# Side-chain replacements in a minibinder against a Chloroflexota nucleotidyltransferase domain

The target is a nucleotidyltransferase domain-containing protein from Chloroflexota.

Target sequence: MNNKLRKAKLDAQDTRIARRFKKKLRQRLEILSLTVFGSRARGDASPESDMDVFIEVPVLTPDVRTAISEAAWEVSLDSGVVVSTIVTTPDEIRDGPMGANPLLISIEREGVPV

Starting binder, 65 residues: SLEEELEKALRLFKKMLRKYREFQEAVKRGFPLPPSEVEQIEENYRRMIERAKEYIEEKEEELEQ

This is the structural model for those sequences.
């Protein structure tokens, strides 16, 4: 129990959910990366936990936001797992507030790239 | 079935409402994200909750037929 270190991989069901989400996204827009983080990446999730997904896109426009939201809705409904997203760009990481965000430390430490 | 689809949507809707409330409470306690990212997360919850309401209404109408 207490000696289970953070898991560097998702279980089979979470892997299928994340890959389906990535596929739906790539049908609608270019993505640079998709990384699951949070409790499902750490291995301490309950069945009720969100799937927290960090998405990097080249440019973030209203159309890109809508496409991400639609894909997240579709996967959430199909799987019963709420897909919760944080979306960023290389510019926001380099020059914006995202670059100082403690979330990036968590993703580097515990994130599972998909 | 329509009943199964409605049940799934209702469970998802309730879960989204709970998660939104939990996020709002975390923000009050000093959630460590810049205001623009907090706004993004709140807007995502609002959009998902509205989509769930619309879907549930549609399925309820279909069941009435």
């Amino acid at each position: 129990m207490n000696n289970k270190l953070r898991k560097a991989k998702l279980d089979a069901q979470d892997t299928r959910i994340a890959r389906r989400f990535k596929k739906k996204l790539r049908q609608r827009l270019e993505i640079l990366s998709l990384t699951v983080f949070g409790s499902r990446a750490r291995g301490d999730a309950s069945p009720e936990s969100d799937m927290d997904v960090f998405i990097e896109v080249p440019v973030l426009t209203p159309d890109v936001r809508t496409a991400i939201s639609e894909a997240a809705w579709e996967v959430s409904l199909d799987s019963g797992v709420v897909v919760s997203t944080i979306v960023t760009t290389p510019d926001e990481i380099r020059d914006g507030p995202m670059g100082a965000n403690p979330l990036l430390i968590s993703i580097e430490r515990e994130g599972v790239p998909v | 079935s329509l009943e199964e689809e409605l049940e799934k949507a209702l469970r998802l809707f309730k879960k989204m409402l709970r998660k939104y409330r939990e996020f709002q409470e975390a923000v009050k306690r000093g959630f460590p994200l810049p205001p623009s990212e907090v706004e993004q997360i709140e807007e995502n919850y609002r959009r998902m909750i509205e989509r769930a309401k619309e879907y549930i209404e549609e399925k309820e109408e279909e069941l009435e037929q």

All structures and effects on binding described here come from computation, and none is measured.

Step 1. With phenylalanine in place of Ala9, in the binder's first helix, the complex is predicted to be less tightly bound than the starting design. The alanine only grazes target Leu77, whereas the ring reaches target Trp73. Binder Pro34, Glu37 and Met48 lose their contacts with target Pro97, Met98 and Ala72, respectively, suggesting that the added bulk shifts the binder's seating.

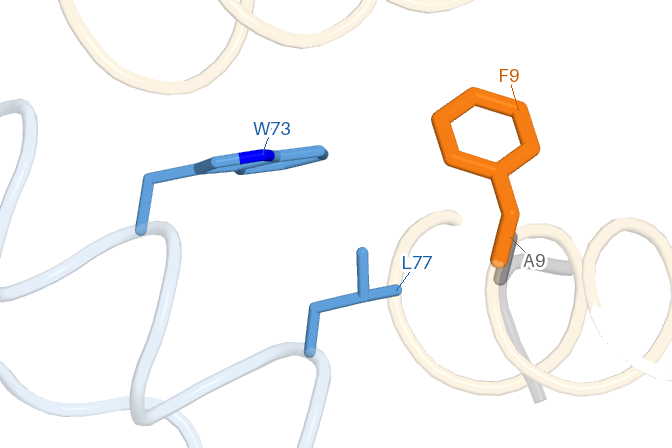
Phenylalanine in place of binder Ala9 near target Trp73 and Leu77, with the old side chain gray, the new one orange and target residues blue. The close-ups each come from a single predicted structure, whose polar contacts are dashed; the discussion ignores those that don't recur across predictions.

Step 2. When leucine in place of Ala9, leucine in place of Arg47 and glutamine in place of Met48 are modelled together, stability is essentially unchanged. Binder Leu9 brushes target Trp73 and Leu77, and Leu47 rests on target Ser69 and Glu70. Binder Gln48 adds hydrogen bonds to target Ser76 and the Val83 backbone, but binder Leu12 leaves Trp73. Gains and losses may cancel, and the starting design is retained.

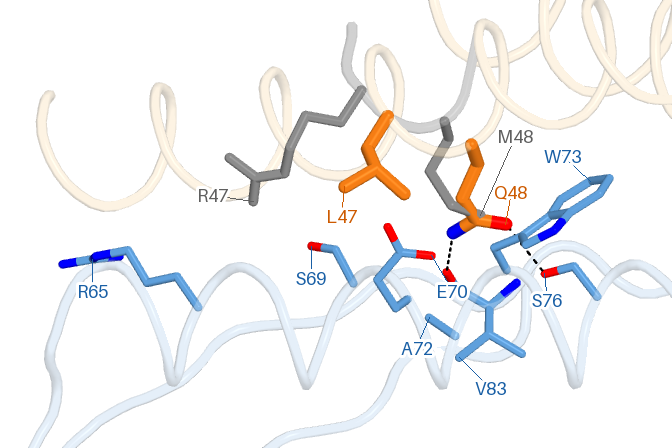
Glutamine in place of binder Met48 and leucine in place of Arg47, with target Ser69, Glu70, Ala72, Trp73, Ser76 and Val83.

Step 3. Incorporating tyrosine in place of Lys8 is expected to leave affinity much as it is. The lysine, in the binder's first helix, skims target Leu77 and Asp78. The tyrosine lies against Leu77 and hydrogen-bonds to the target backbone there and at Gly80. These bonds may merely substitute for bonds to water, and the replacement is not kept.

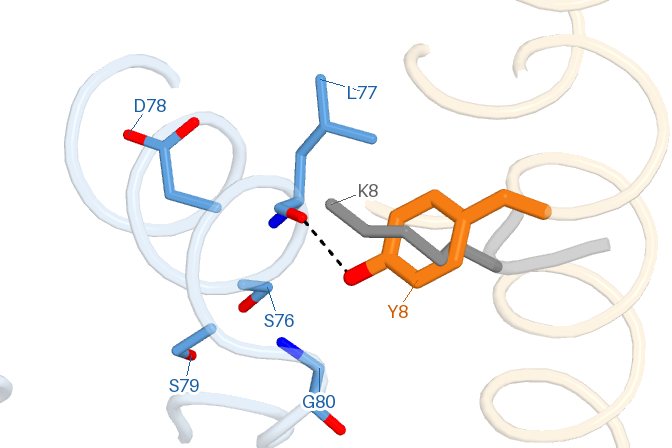
Tyrosine in place of binder Lys8, beside target Leu77, Asp78 and Gly80.

Step 4. The variant with isoleucine in place of Glu37 is predicted to bind more tightly than the starting design and becomes the best design so far. Both side chains extend from the binder's second helix to target Met98, and binder Lys8 now also rests on target Leu77. A hydrocarbon side chain probably suits the nonpolar methionine better than a carboxylate, which is costly to shield from water.

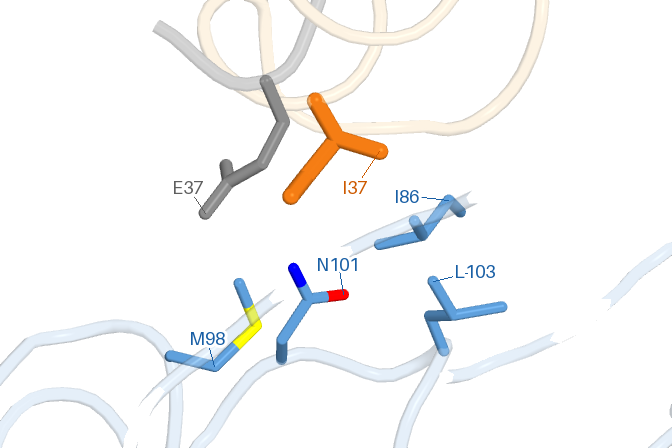
Isoleucine in place of binder Glu37, among target Ile86, Met98, Asn101 and Leu103.

Step 5. Modelling valine in place of Leu12, aspartate in place of Pro34 and arginine in place of Tyr55 leaves the complex about as stable as that of the best design so far. Binder Val12 preserves the contacts with target Trp73, Ser76 and Leu77, while Asp34, in the binder's loop, largely withdraws from target Asn101. Binder Arg55 trades aromatic contact with Trp73 and Leu77 for a salt bridge to target Glu70, possibly an even exchange. None is carried forward.

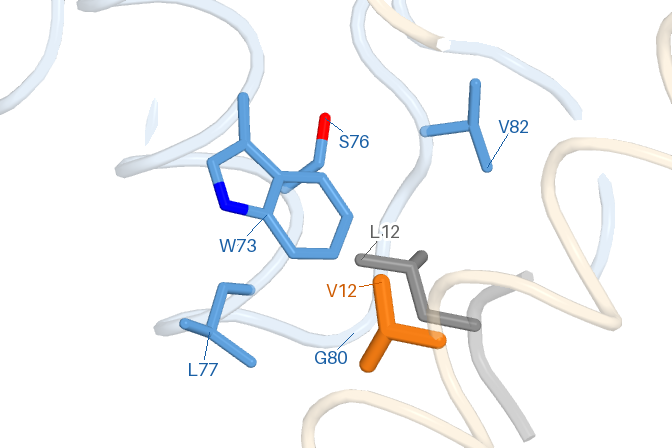
Valine in place of binder Leu12, with target Trp73, Ser76, Leu77 and Val82.

Step 6. Introducing threonine in place of Lys15 should, by prediction, have little effect on affinity. The lysine reaches from the binder's first helix to pair with target Glu48, hydrogen-bond to the Gly80 backbone and lie on Val82. The short threonine retains only a slight touch on Val82. A new salt bridge from binder Lys19 to target Asp50 may compensate. Lys15 stays.

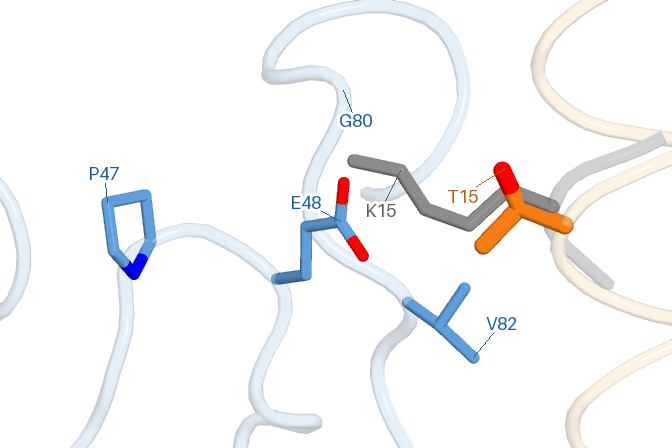
Threonine in place of binder Lys15, near target Glu48, Gly80 and Val82.

Step 7. The variant with glutamate in place of Arg18 is computed to bind about as tightly as the best design so far. This first-helix position loses its salt bridge to target Glu48 and finds no lasting partner, while binder Ser36 and Ile37 pick up target Pro97 and Asn101. Tolerance of a charge reversal suggests that the bridge contributes little. The arginine is retained.

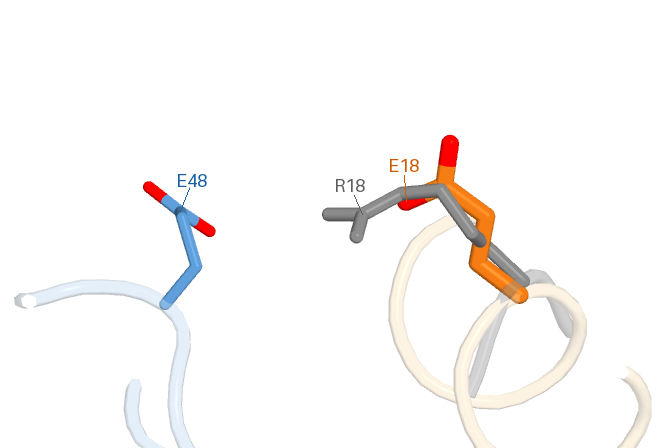
Glutamate in place of binder Arg18, shown with target Glu48.

Step 8. When isoleucine in place of Arg18, alanine in place of Arg51 and valine in place of Ala52 are modelled, the complex is destabilized, and the set is dropped. The salt bridges from binder positions 18 and 51 to target Glu48 and Glu70 disappear. Binder Ala51 and Val52, in the second helix, still meet target Trp73, but binder Leu12 no longer does. Given step 7, the changes around Trp73 and Glu70 are the likelier cause, though neither replacement there is tested alone.

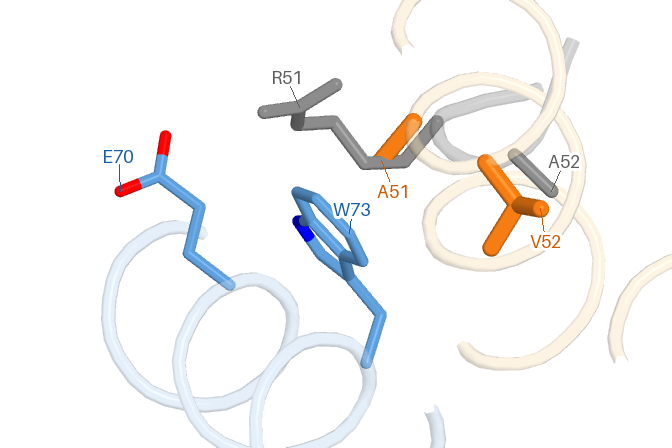
Alanine in place of binder Arg51 and valine in place of Ala52, with target Glu70 and Trp73.

Step 9. Incorporating arginine in place of Pro34, tyrosine in place of Ile37 and proline in place of Arg47 is predicted to reduce affinity sharply. Binder Tyr37 moves from target Met98 to Leu103, while Arg34 and Pro47 only skim target Pro102 and Ser69. Binder Leu33 and Ile41 lose target Leu103 and Ile86. Proline may distort the binder's second helix, and tyrosine may crowd its site, but the effects cannot be separated. All are discarded.

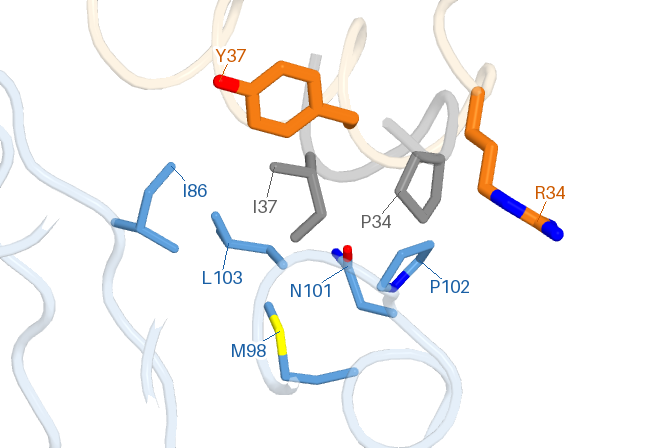
Tyrosine in place of binder Ile37 and arginine in place of Pro34, near target Met98, Asn101, Pro102 and Leu103.

Step 10. With leucine in place of Ile37, the modelled complex is about as tightly bound as that of the best design so far. The leucine leans on target Ile86 instead of Met98, and binder Leu33 loses target Leu103. This nonpolar patch appears to accept either medium-sized aliphatic shape. Ile37 remains.

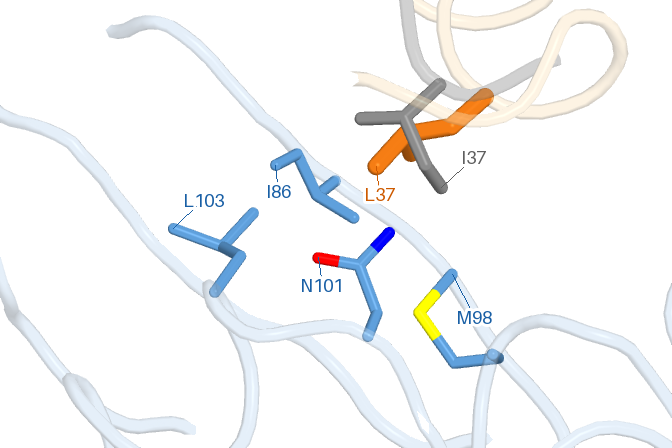
Leucine in place of binder Ile37, among target Ile86, Met98 and Leu103.

Step 11. When phenylalanine in place of Tyr45 is modelled, the complex is largely unaffected. Removing the hydroxyl from this second-helix binder residue eliminates its hydrogen bond to target Asp50, leaving the ring in light contact with Asp50 and Ser84. The bond seems dispensable in this setting, but its removal offers no gain, so the tyrosine stays.

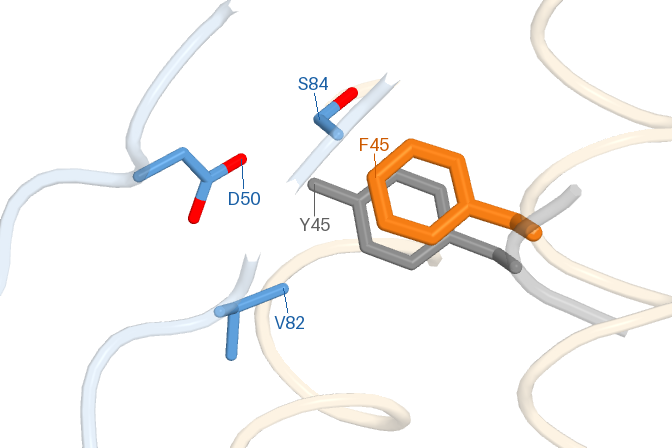
Phenylalanine in place of binder Tyr45, near target Asp50 and Ser84.

Step 12. Incorporating phenylalanine in place of Lys19 is expected to boost affinity, giving a new best design so far. The lysine, in the binder's first helix, touches target Asp50 and hydrogen-bonds to the Glu48 backbone. The ring instead spreads across target Ser49, Asp50 and Val82, and binder Leu12 and Phe31 gain target Gly80 and Leu103. Covering this loop surface apparently outweighs the lost polar contacts, which include the salt bridge of binder Arg18.

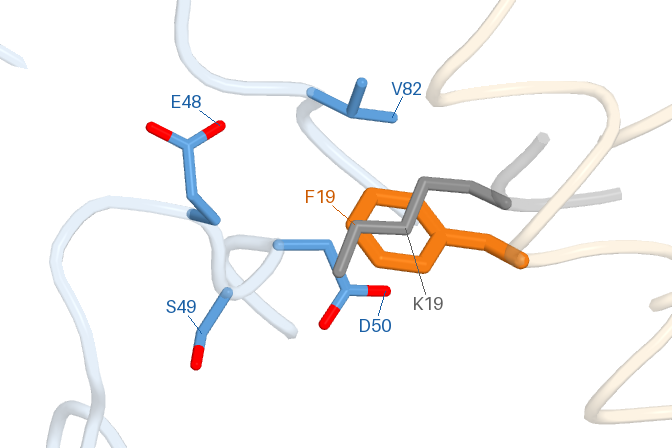
Phenylalanine in place of binder Lys19, with target Glu48, Ser49, Asp50 and Val82.

Step 13. The variant with phenylalanine in place of Gln40 is predicted to bind far less tightly than the best design so far and is rejected. The glutamine, in the binder's second helix, hydrogen-bonds to the backbone of target Val87, in a strand. The ring cannot do so and lies against target Arg65 instead. Binder Arg47 gains contacts with target Arg65 and Thr66, but these apparently cannot make up for an unsatisfied strand edge.

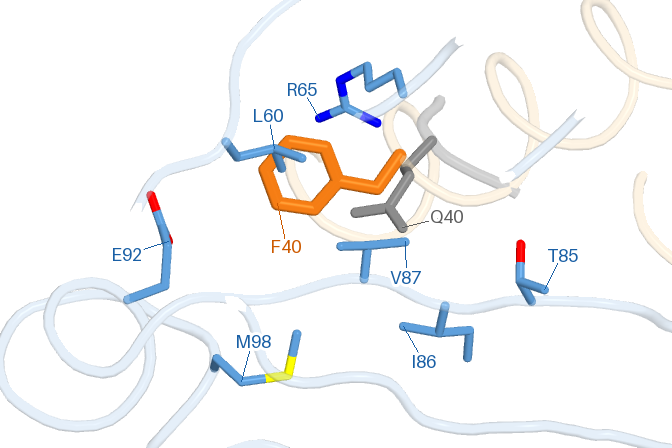
Phenylalanine in place of binder Gln40, with target Arg65, Thr85, Ile86 and Val87.

Step 14. When leucine in place of Met48 is modelled, the complex is stabilized, and this variant becomes the best design so far. Both side chains reach from the binder's second helix to target Ala72 and Trp73, and binder Asn44 regains a hydrogen bond to target Thr85. The nearly unchanged contacts explain little, although the less flexible leucine may fill the same space at a smaller entropic cost.

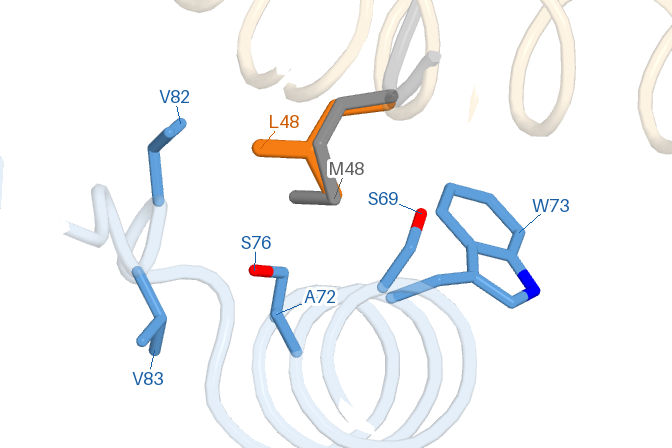
Leucine in place of binder Met48, beside target Ser69, Ala72 and Trp73.

Step 15. Introducing leucine in place of Met16, histidine in place of Asn44 and threonine in place of Ala52 is predicted to raise affinity, and all are carried forward. Binder His44 keeps a hydrogen bond to target Thr85, shifts its backbone bond from Thr85 to Val83, and lies along Ser84 and Thr85. Binder Thr52 hydrogen-bonds to target Trp73, while Leu16 keeps target Val82 but releases Trp73. A closer fit to the strand and the tryptophan is plausible, but no single replacement can be credited.

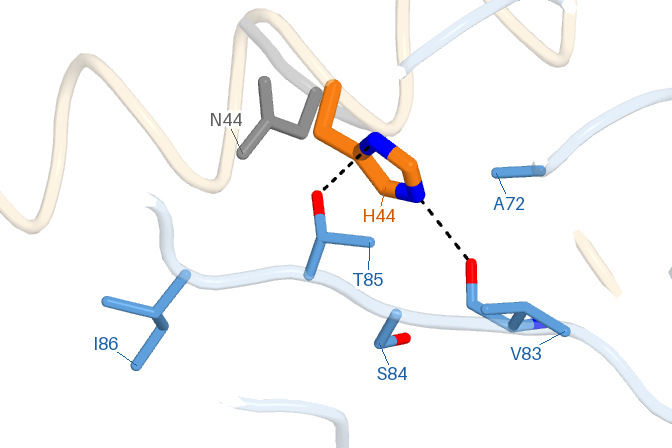
Histidine in place of binder Asn44, along target Val83, Ser84 and Thr85.

Step 16. With tyrosine in place of Leu48, the complex is computed to be much less tightly bound than that of the best design so far. The leucine sits against target Ser69 and Trp73. The tyrosine spans target Ala72, Trp73, Val82 and Val83 and hydrogen-bonds to the Val83 backbone. However, binder Leu33, Gln40 and Tyr45 lose contacts with target Pro102, Val87 and Asp50, suggesting that the ring is too large and wedges the surfaces apart. Leu48 is retained.

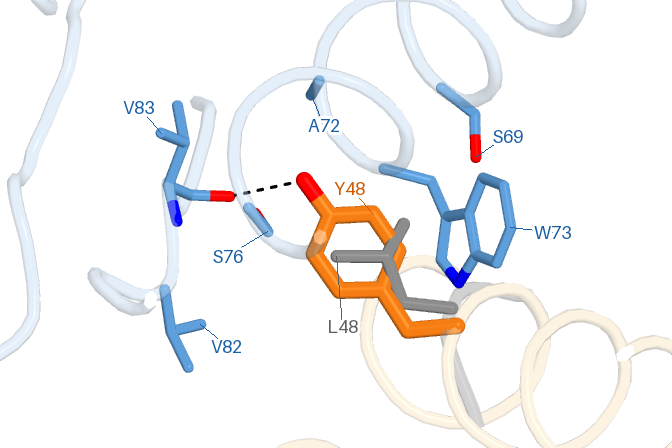
Tyrosine in place of binder Leu48, among target Ser69, Ala72, Trp73, Val82 and Val83.

Step 17. Modelling asparagine in place of Glu5 leaves the stability of the complex essentially unaltered. The glutamate, near the start of the binder's first helix, just reaches target Leu77, and the asparagine makes no persistent contact. The position seems too peripheral to matter much, and the replacement is not adopted.

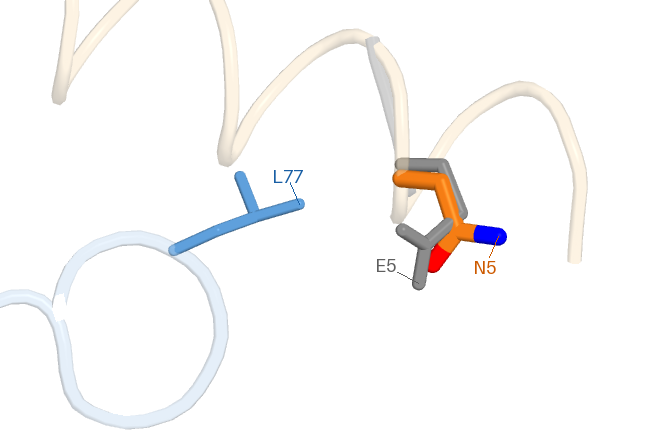
Asparagine in place of binder Glu5, shown with target Leu77.

Step 18. Incorporating aspartate in place of Phe19, serine in place of Leu33 and arginine in place of His44 is expected to lower affinity greatly, so the set is rejected. Binder Asp19 gives up contact with target Val82 and brings a negative charge close to target Asp50. Ser33, in the binder's loop, loses target Pro102 and Leu103, and Arg44 holds target Thr85 but not Val83 or Ser84. Charge repulsion and lost nonpolar contact may both contribute, and new salt bridges from binder Lys8 and Arg18 do not offset the loss.

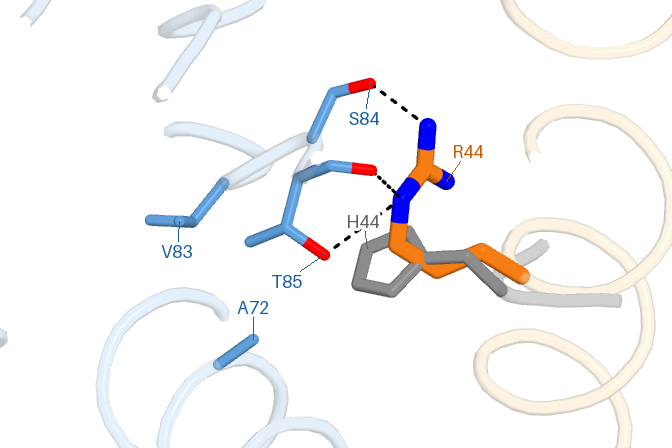
Arginine in place of binder His44, with target Val83, Ser84 and Thr85.

The best design overall is that of step 15, which differs from the start at Leu16, Phe19, Ile37, His44, Leu48 and Thr52. It is predicted to bind far more tightly than the starting design, and its interface is modelled with confidence.

Final binder sequence: SLEEELEKALRLFKKLLRFYREFQEAVKRGFPLPPSIVEQIEEHYRRLIERTKEYIEEKEEELEQ

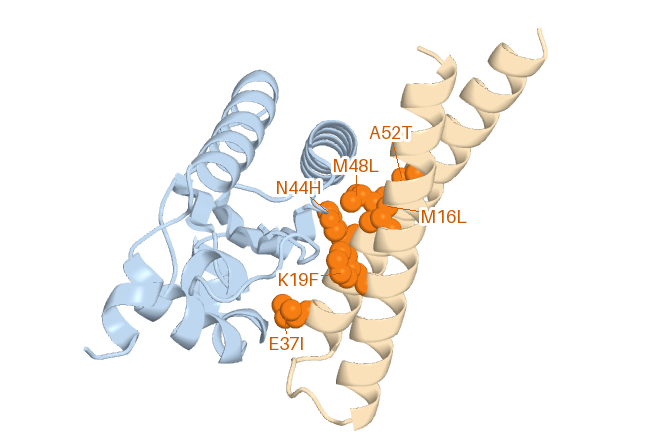
The final complex, with the target pale blue, the binder pale orange and the side chains that differ from the start as orange spheres.

Against this target, the predictions favor well-fitted nonpolar side chains around a polar contact with the strand from Val83 to Val87. Along that strand they favor glutamine at binder position 40, bonded to the backbone, with Ile41 against target Ile86. Histidine suits binder position 44, although its support comes only from combined replacements.

On the target helix bearing Trp73, the predictions favor leucine at binder position 48, accompanied by Arg51, Thr52 and Tyr55 around the tryptophan and Leu12 against target Leu77. They also favor phenylalanine at binder position 19, over target Asp50 and Val82, and isoleucine or leucine at position 37, near target Met98 and Ile86. Binder Leu33 covers target Pro102 and Leu103 but is never varied alone. Positions 5, 8, 15 and 18 tolerate the single replacements tried, as position 45 tolerates losing its hydroxyl.

The predictions disfavor aromatic rings at binder positions 9, 40 and 48, even where those rings add contacts. On the weaker evidence of combined replacements, they also argue against an acidic residue facing target Asp50, proline within the binder's second helix, and removal of the salt bridge to target Glu70.